The target is a DUF4375 domain-containing protein from Actinomycetes.

Target sequence: MPKPVDLSSPASRREALRMVDVGDPRPHHAMLRDIFDHERAWREGPDSGESDEYEQIYVTAFLLFLIGDPADSCRLYGAKFRTGDMDLGVGFDAQAIFGAGRHETLRWLAENGYTDECAHLSEWLLHAEDPRIEDWARQVRDYFYSPDGVLLLDQL

Starting minibinder sequence: KNTSRFLFIMEIDKDLSEEEKEKEKEKQAKKNLKLVKDYIKMKMRENGISDDDINDDSDDKAYDITVKPEVVTTPSGNVFVVTRIKVKLKN

All structures and binding outcomes here are computational predictions, and none has been measured.

Candidate 1, with K1I and T74D, is predicted to be affinity-lowering. In the parent sequence, the binder's N-terminal Lys1 forms a salt bridge with target Asp85 and hydrogen bonds to target Ser48 and the Arg43 backbone. Binder Thr74, in strand 2, only grazes target Asp142 and Tyr143. The variant cannot be placed reliably, so its contacts are unknown. Isoleucine cannot form the salt bridge, and aspartate may repel Asp142, so either replacement could be responsible. Neither is kept.

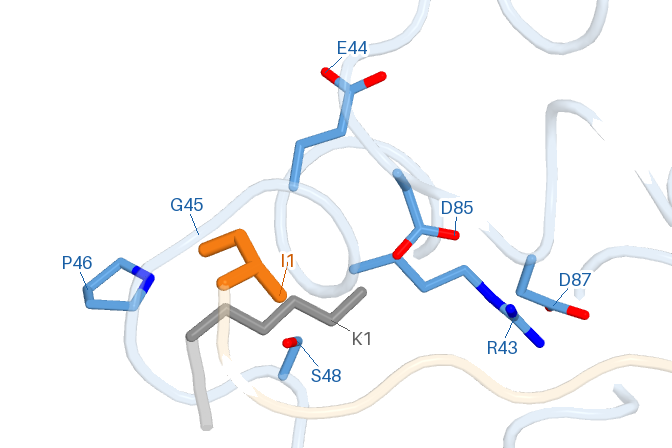
K1I near target Arg43, Ser48, Asp85 and Asp87, with the old side chain gray, the new one orange and target residues blue. Here and below, any dashes link polar atoms that lie close in one sampled model; some don't hold up in repeat predictions, and the text doesn't count them.

Candidate 2, V87A, is predicted to perform better against the target than the parent sequence. Binder position 87 lies in strand 3, where neither valine nor alanine makes a lasting contact with the target. Elsewhere, binder Tyr63 now rests against target Met86. The smaller side chain may let the fold settle differently, but the local contacts do not explain the gain. V87A enters the parent sequence.

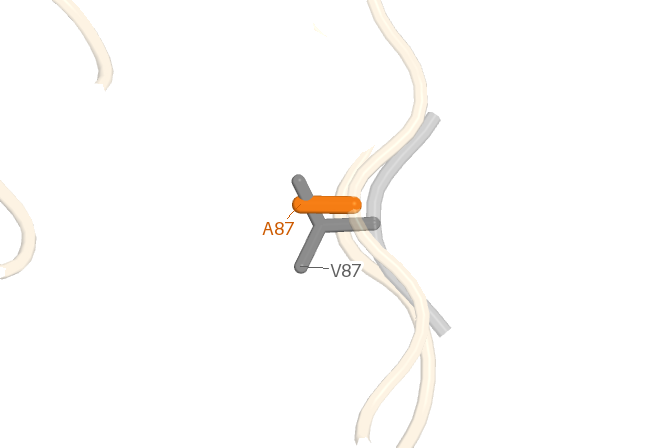
V87A, with no target residue close enough to be drawn.

Candidate 3 is evaluated with L35M, which neither helps nor hurts computed binding. Binder Leu35, in helix 1, has no stable partner on the target, and the longer methionine just reaches target Val90. Such a glancing hydrophobic contact probably buries too little surface to matter. The parent sequence is unchanged.

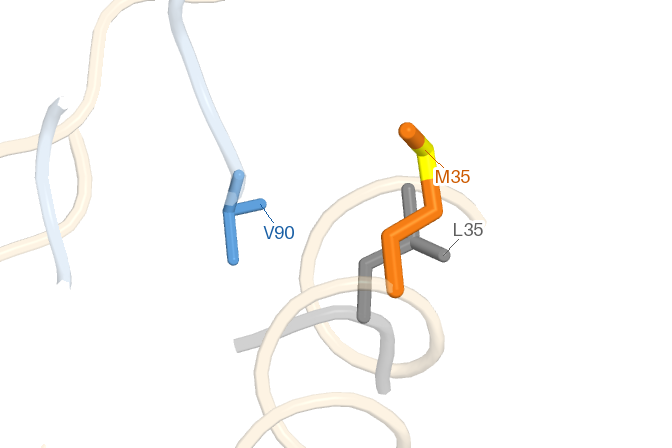
L35M beside target Val90.

If candidate 4's replacement, N2D, is made in the binder, predicted binding stays put. Position 2 belongs to the binder's N-terminal loop, and neither asparagine nor aspartate engages the target consistently. The added negative charge appears to find nothing to pair with, and it is not carried forward.

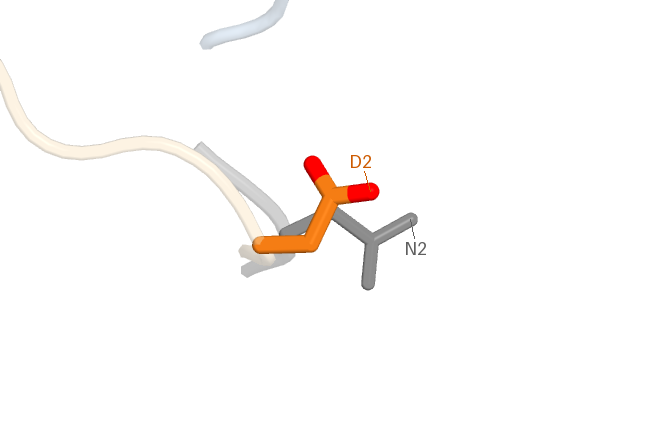
N2D, with no target residue within drawing range.

Candidate 5 combines L35K and S76G, and its modelled affinity is far higher than that of the parent sequence. Where leucine had no partner, binder Lys35 forms a salt bridge with target Asp130. In a binder loop, Ser76 had packed against target Pro147, which glycine only skims. Binder strand 1 also gains contacts: Ser4 hydrogen bonds to target Asp87, Arg5 to the backbone of target Ser51, and Ile9 packs against target Val140.

The new charge pair is a plausible cause, and fits the lack of effect from uncharged methionine at position 35. Glycine could also relax the loop, however, and the contributions cannot be separated. Both replacements are carried forward.

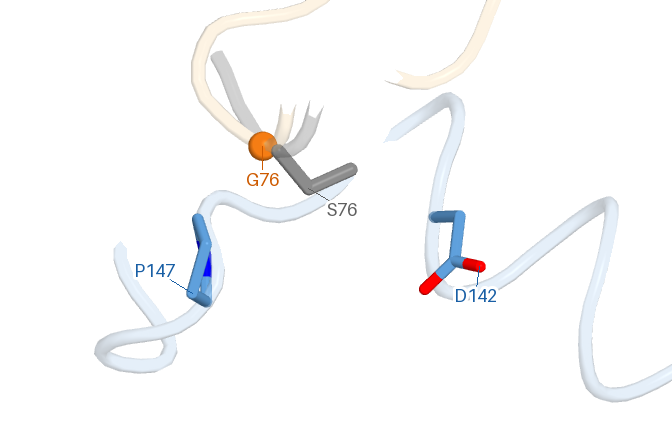
S76G near target Asp142 and Pro147.

Assuming the binder acquires L7F and D59V, as in candidate 6, the complex is expected to be about as stable as before. Binder Leu7, in strand 1, lies against target Glu55 and Tyr58. Phenylalanine keeps those contacts and extends to target Tyr143 and Phe144, while binder position 59, in helix 2, has no steady partner in either form. This aromatic patch seems to have room for a ring, but the extra packing brings no net benefit in this pairing. Neither replacement is kept.

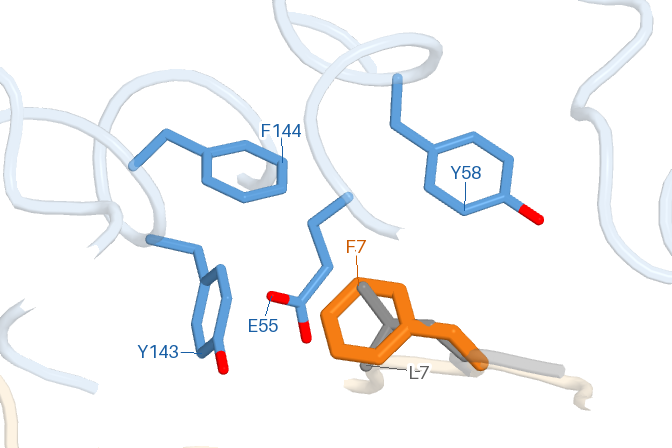
L7F among target Glu55, Tyr58, Tyr143 and Phe144.

Candidate 7, F80Q, is computed to be affinity-enhancing. Binder Phe80, in strand 3, packs against Gln139, Asp142 and Tyr143 on a target helix. Glutamine trades that packing for a hydrogen bond to the Gln139 backbone. Binder Glu11 gains a backbone hydrogen bond to Gln139 as well, and binder Leu7 reaches Tyr143. Against that, binder Ile9 and Asn78 lose their packing with target Val140 and Asp142, respectively, and binder Lys1 comes close to the similarly charged target Arg43. A slimmer, polar side chain may let the binder's sheet sit better along this largely polar stretch of helix. F80Q joins the parent sequence.

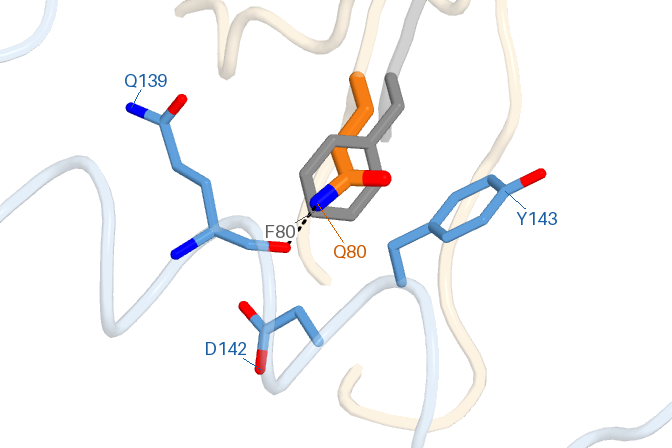
F80Q beside target Gln139, Asp142 and Tyr143.

Candidate 8, carrying L7R and N78R, is predicted to perform on par with the parent sequence. In place of leucine's packing against target Glu55, Tyr58 and Tyr143, binder Arg7 forms a salt bridge with Glu55, both packs against and hydrogen bonds to Tyr143, and makes a backbone hydrogen bond to target Tyr54. In strand 3, binder Arg78 turns a hydrogen bond with target Asp142 into a salt bridge, but sits against the positive target Arg138. That repulsion, along with contacts lost at binder Thr3 and Arg5, may offset the gains. The pair is not retained.

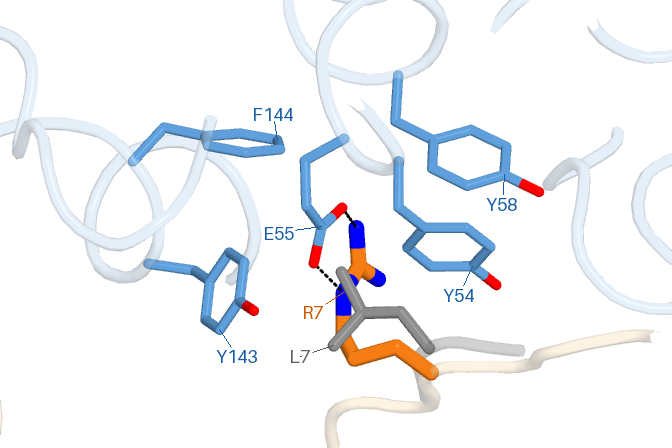
L7R among target Tyr54, Glu55, Tyr58 and Tyr143.

Candidate 9 is evaluated with K1N, which hurts predicted binding. In the parent sequence, binder Lys1 now forms salt bridges with target Asp85 and Asp87. Asparagine keeps the hydrogen bonds to target Ser48 and the Arg43 backbone but loses those bridges, and binder Thr3 loses its hydrogen bond to target Glu50. This suggests that the positive side chain is valuable despite the nearby Arg43. Lys1 stays.

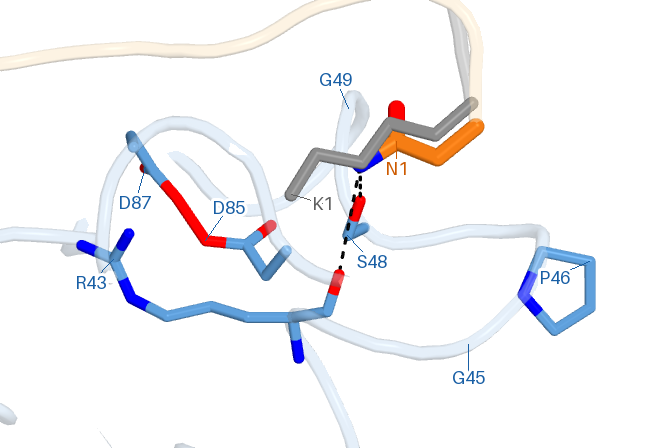
K1N near target Arg43, Ser48, Asp85 and Asp87.

If K1V and F8W are made together, giving candidate 10, modelled binding goes down sharply. Binder Val1 merely brushes target Ser48, with none of lysine's salt bridges or hydrogen bonds, and the bond from binder Thr3 to target Glu50 is lost again. In strand 1, binder Trp8 keeps phenylalanine's contact with target Val90 and adds target Gly91. The lost polar network probably contributes, although the bulkier ring may carry its own cost. Both replacements are dropped.

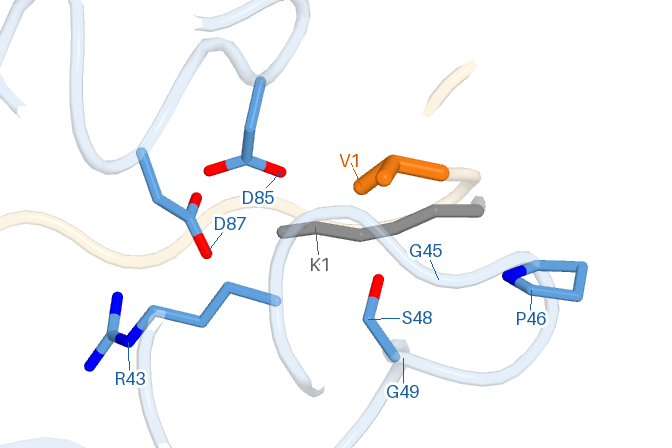
K1V with target Arg43, Ser48, Asp85 and Asp87.

For candidate 11, with I9R and Q80R, predicted affinity is far lower than that of the parent sequence. Binder Ile9, in strand 1, normally rests on target Tyr143, while binder Gln80 bonds to the backbone of target Gln139. No trustworthy arrangement emerges for the variant, so any explanation is tentative. Long, positive side chains on neighbouring strands may crowd the target helix or repel each other. The parent sequence stands.

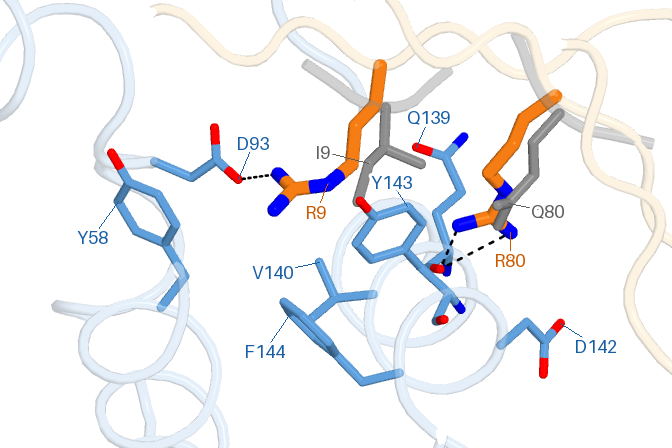
I9R and Q80R near target Gln139, Val140, Asp142 and Tyr143.

Assuming the binder acquires E11A and P75G, as in candidate 12, the complex is expected to be much less stable. Binder Glu11, in strand 1, forms a salt bridge with target Arg138 and lies against target Gln139. Binder Pro75, in a loop, packs against target Ser146 and Leu152. Neither alanine nor glycine holds a contact, and the binder adopts a different pose. The missing charge pair, the missing packing and a looser loop could each contribute. Neither replacement is kept.

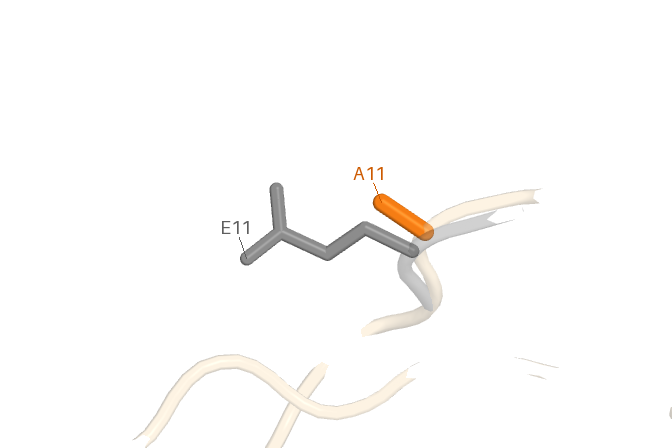
E11A, with the old binder laid onto the new pose and no target residue near enough to draw.

Candidate 13, with K1N and K43Y, is predicted to be strongly affinity-lowering. Here binder Asn1 only packs against target Pro46, giving up lysine's hydrogen bonds as well as its salt bridges. Binder position 43, in helix 1, grazes target Gly84 as either lysine or tyrosine. Binder Gln80 gains packing with target Tyr143, but binder Thr3 loses its bond to target Glu50. The drop exceeds that for K1N alone, suggesting that K43Y adds a cost in this setting, though its own contacts do not show why. The pair is set aside.

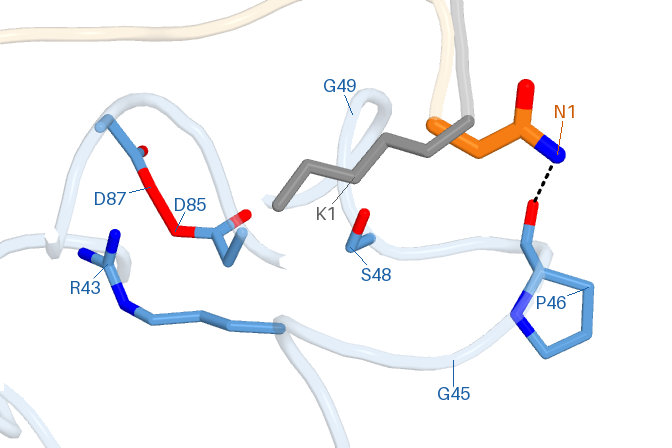
K1N beside target Pro46, Ser48, Asp85 and Asp87.

Candidate 14, L7P, is computed to perform far worse against the target than the parent sequence. Binder Leu7 packs against target Glu55, Tyr58 and Tyr143, whereas the proline variant has no dependable placement. Candidates with phenylalanine or arginine here held level, so the backbone is the likely problem. Proline lacks an amide hydrogen and restricts backbone angles, which could distort strand 1. Leu7 remains.

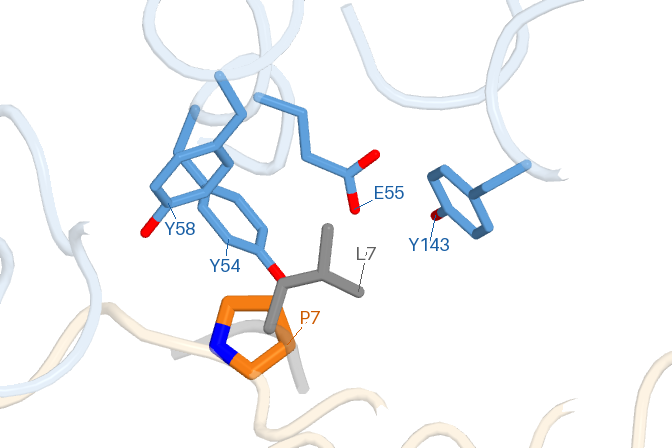
L7P laid onto the earlier design's pose, with target Tyr54, Glu55, Tyr58 and Tyr143.

Candidate 15 is evaluated with K1W, which greatly hurts modelled binding. Binder Trp1 makes only fleeting contact with target Gly45, Gly84 and Met86, in place of lysine's polar network. Although binder Thr3 gains packing with target Glu50, binder Arg5 loses its hydrogen bonds to target Arg43 and Gly49 and its salt bridge with target Asp52. The large, uncharged ring seems to suit this acidic site poorly and to unsettle the adjoining strand. It is not carried forward.

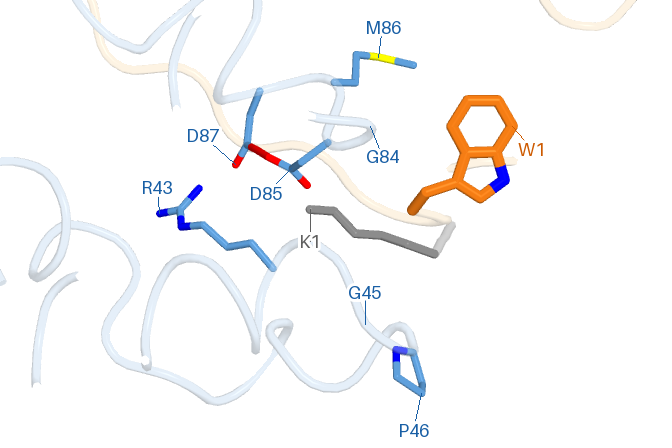
K1W near target Gly45, Gly84, Asp85 and Met86.

If E11K and M42R are introduced, as in candidate 16, predicted binding goes down. Binder Lys11 keeps glutamate's packing and backbone hydrogen bond with target Gln139 but loses the salt bridge with target Arg138. Binder position 42, in helix 1, has no lasting contact before or after. Binder Ile9 gains a backbone hydrogen bond to Gln139, while binder Arg5 loses its own to target Arg43. The broken salt bridge is a likely factor, consistent with the E11A candidate, though neither replacement at position 11 is tested alone. The parent sequence is unchanged.

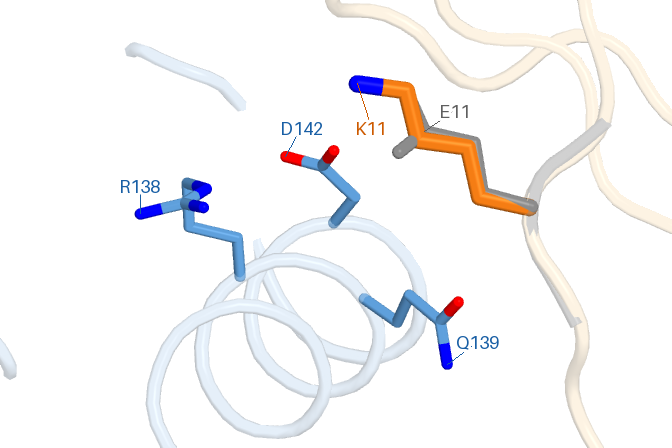
E11K beside target Arg138, Gln139 and Asp142.

For candidate 17, K1S, computed affinity is lower than that of the parent sequence. Of lysine's contacts, binder Ser1 retains only the hydrogen bond to target Ser48. Binder Thr3 also loses its bond to target Glu50, and binder Arg5 its salt bridge with target Asp52. Like asparagine, serine appears to preserve part of the polar network without substituting for the charge. Lys1 is retained.

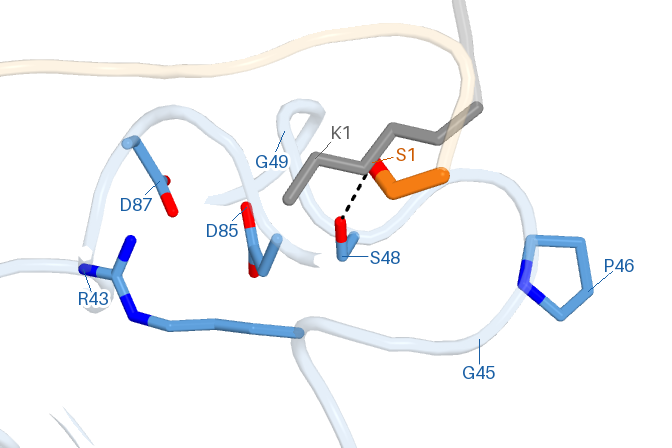
K1S near target Arg43, Ser48, Asp85 and Asp87.

Assuming the binder acquires F6P, as in candidate 18, the complex is expected to be far less stable. Binder Phe6, in strand 1, nestles against target Met86, Asp87 and Val90. With proline the binder shifts, Pro6 only grazes target Tyr143, and binder Lys1 loses its hydrogen bonds to target Arg43 and Ser48. Both the missing ring and a distorted strand are plausible causes. The replacement is dropped.

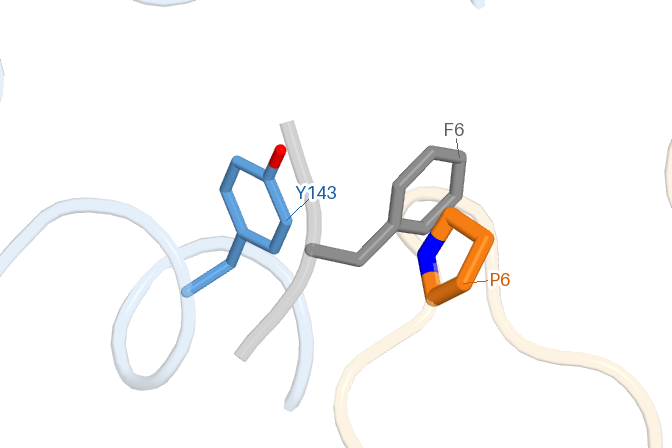
F6P with target Tyr143, the old binder laid onto the new pose.

The best design overall is candidate 7, which carries L35K, S76G, F80Q and V87A. It is predicted to bind far better than the starting sequence, and its interface is modelled with confidence.

Final sequence: KNTSRFLFIMEIDKDLSEEEKEKEKEKQAKKNLKKVKDYIKMKMRENGISDDDINDDSDDKAYDITVKPEVVTTPGGNVQVVTRIKAKLKN

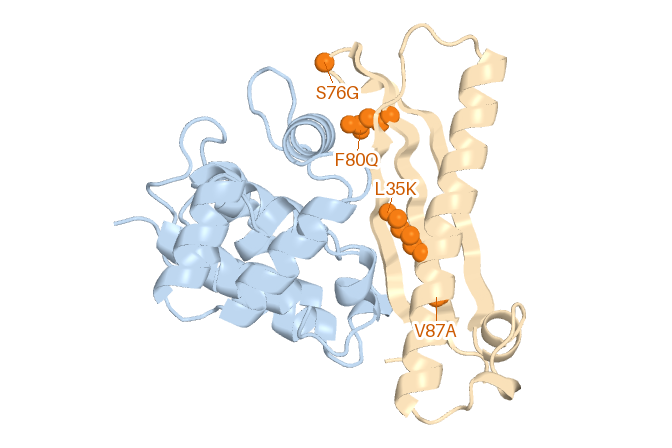
The final complex, with the target pale blue, the binder pale orange and side chains that differ from the start as orange spheres.

The predictions favor a binder whose strand 1 lies along the target with hydrophobic side chains in the middle and complementary charges at either end. Binder Phe6 and Phe8, supported by Tyr39, Ile40 and Tyr63, cover the patch around target Met86 and Val90. Binder Leu7, Ile9 and Val82 meet the aromatic surface around target Tyr143, and position 7 also appears to tolerate phenylalanine or arginine.

At one end, lysine is favored at binder position 1, facing target Asp85 and Asp87, while binder Arg5 pairs with target Asp52. At the other, glutamate at binder position 11 appears to suit target Arg138. Binder Lys35 and Arg84 add salt bridges with target Asp130 and Glu55, respectively. Elsewhere in the binder, the predictions favor glutamine over phenylalanine at 80, alanine over valine at 87, and Lys35 together with Gly76. They disfavor uncharged residues at position 1, proline at 6 or 7, arginines at 9 and 80 together, and the combined loss of Glu11 and Pro75.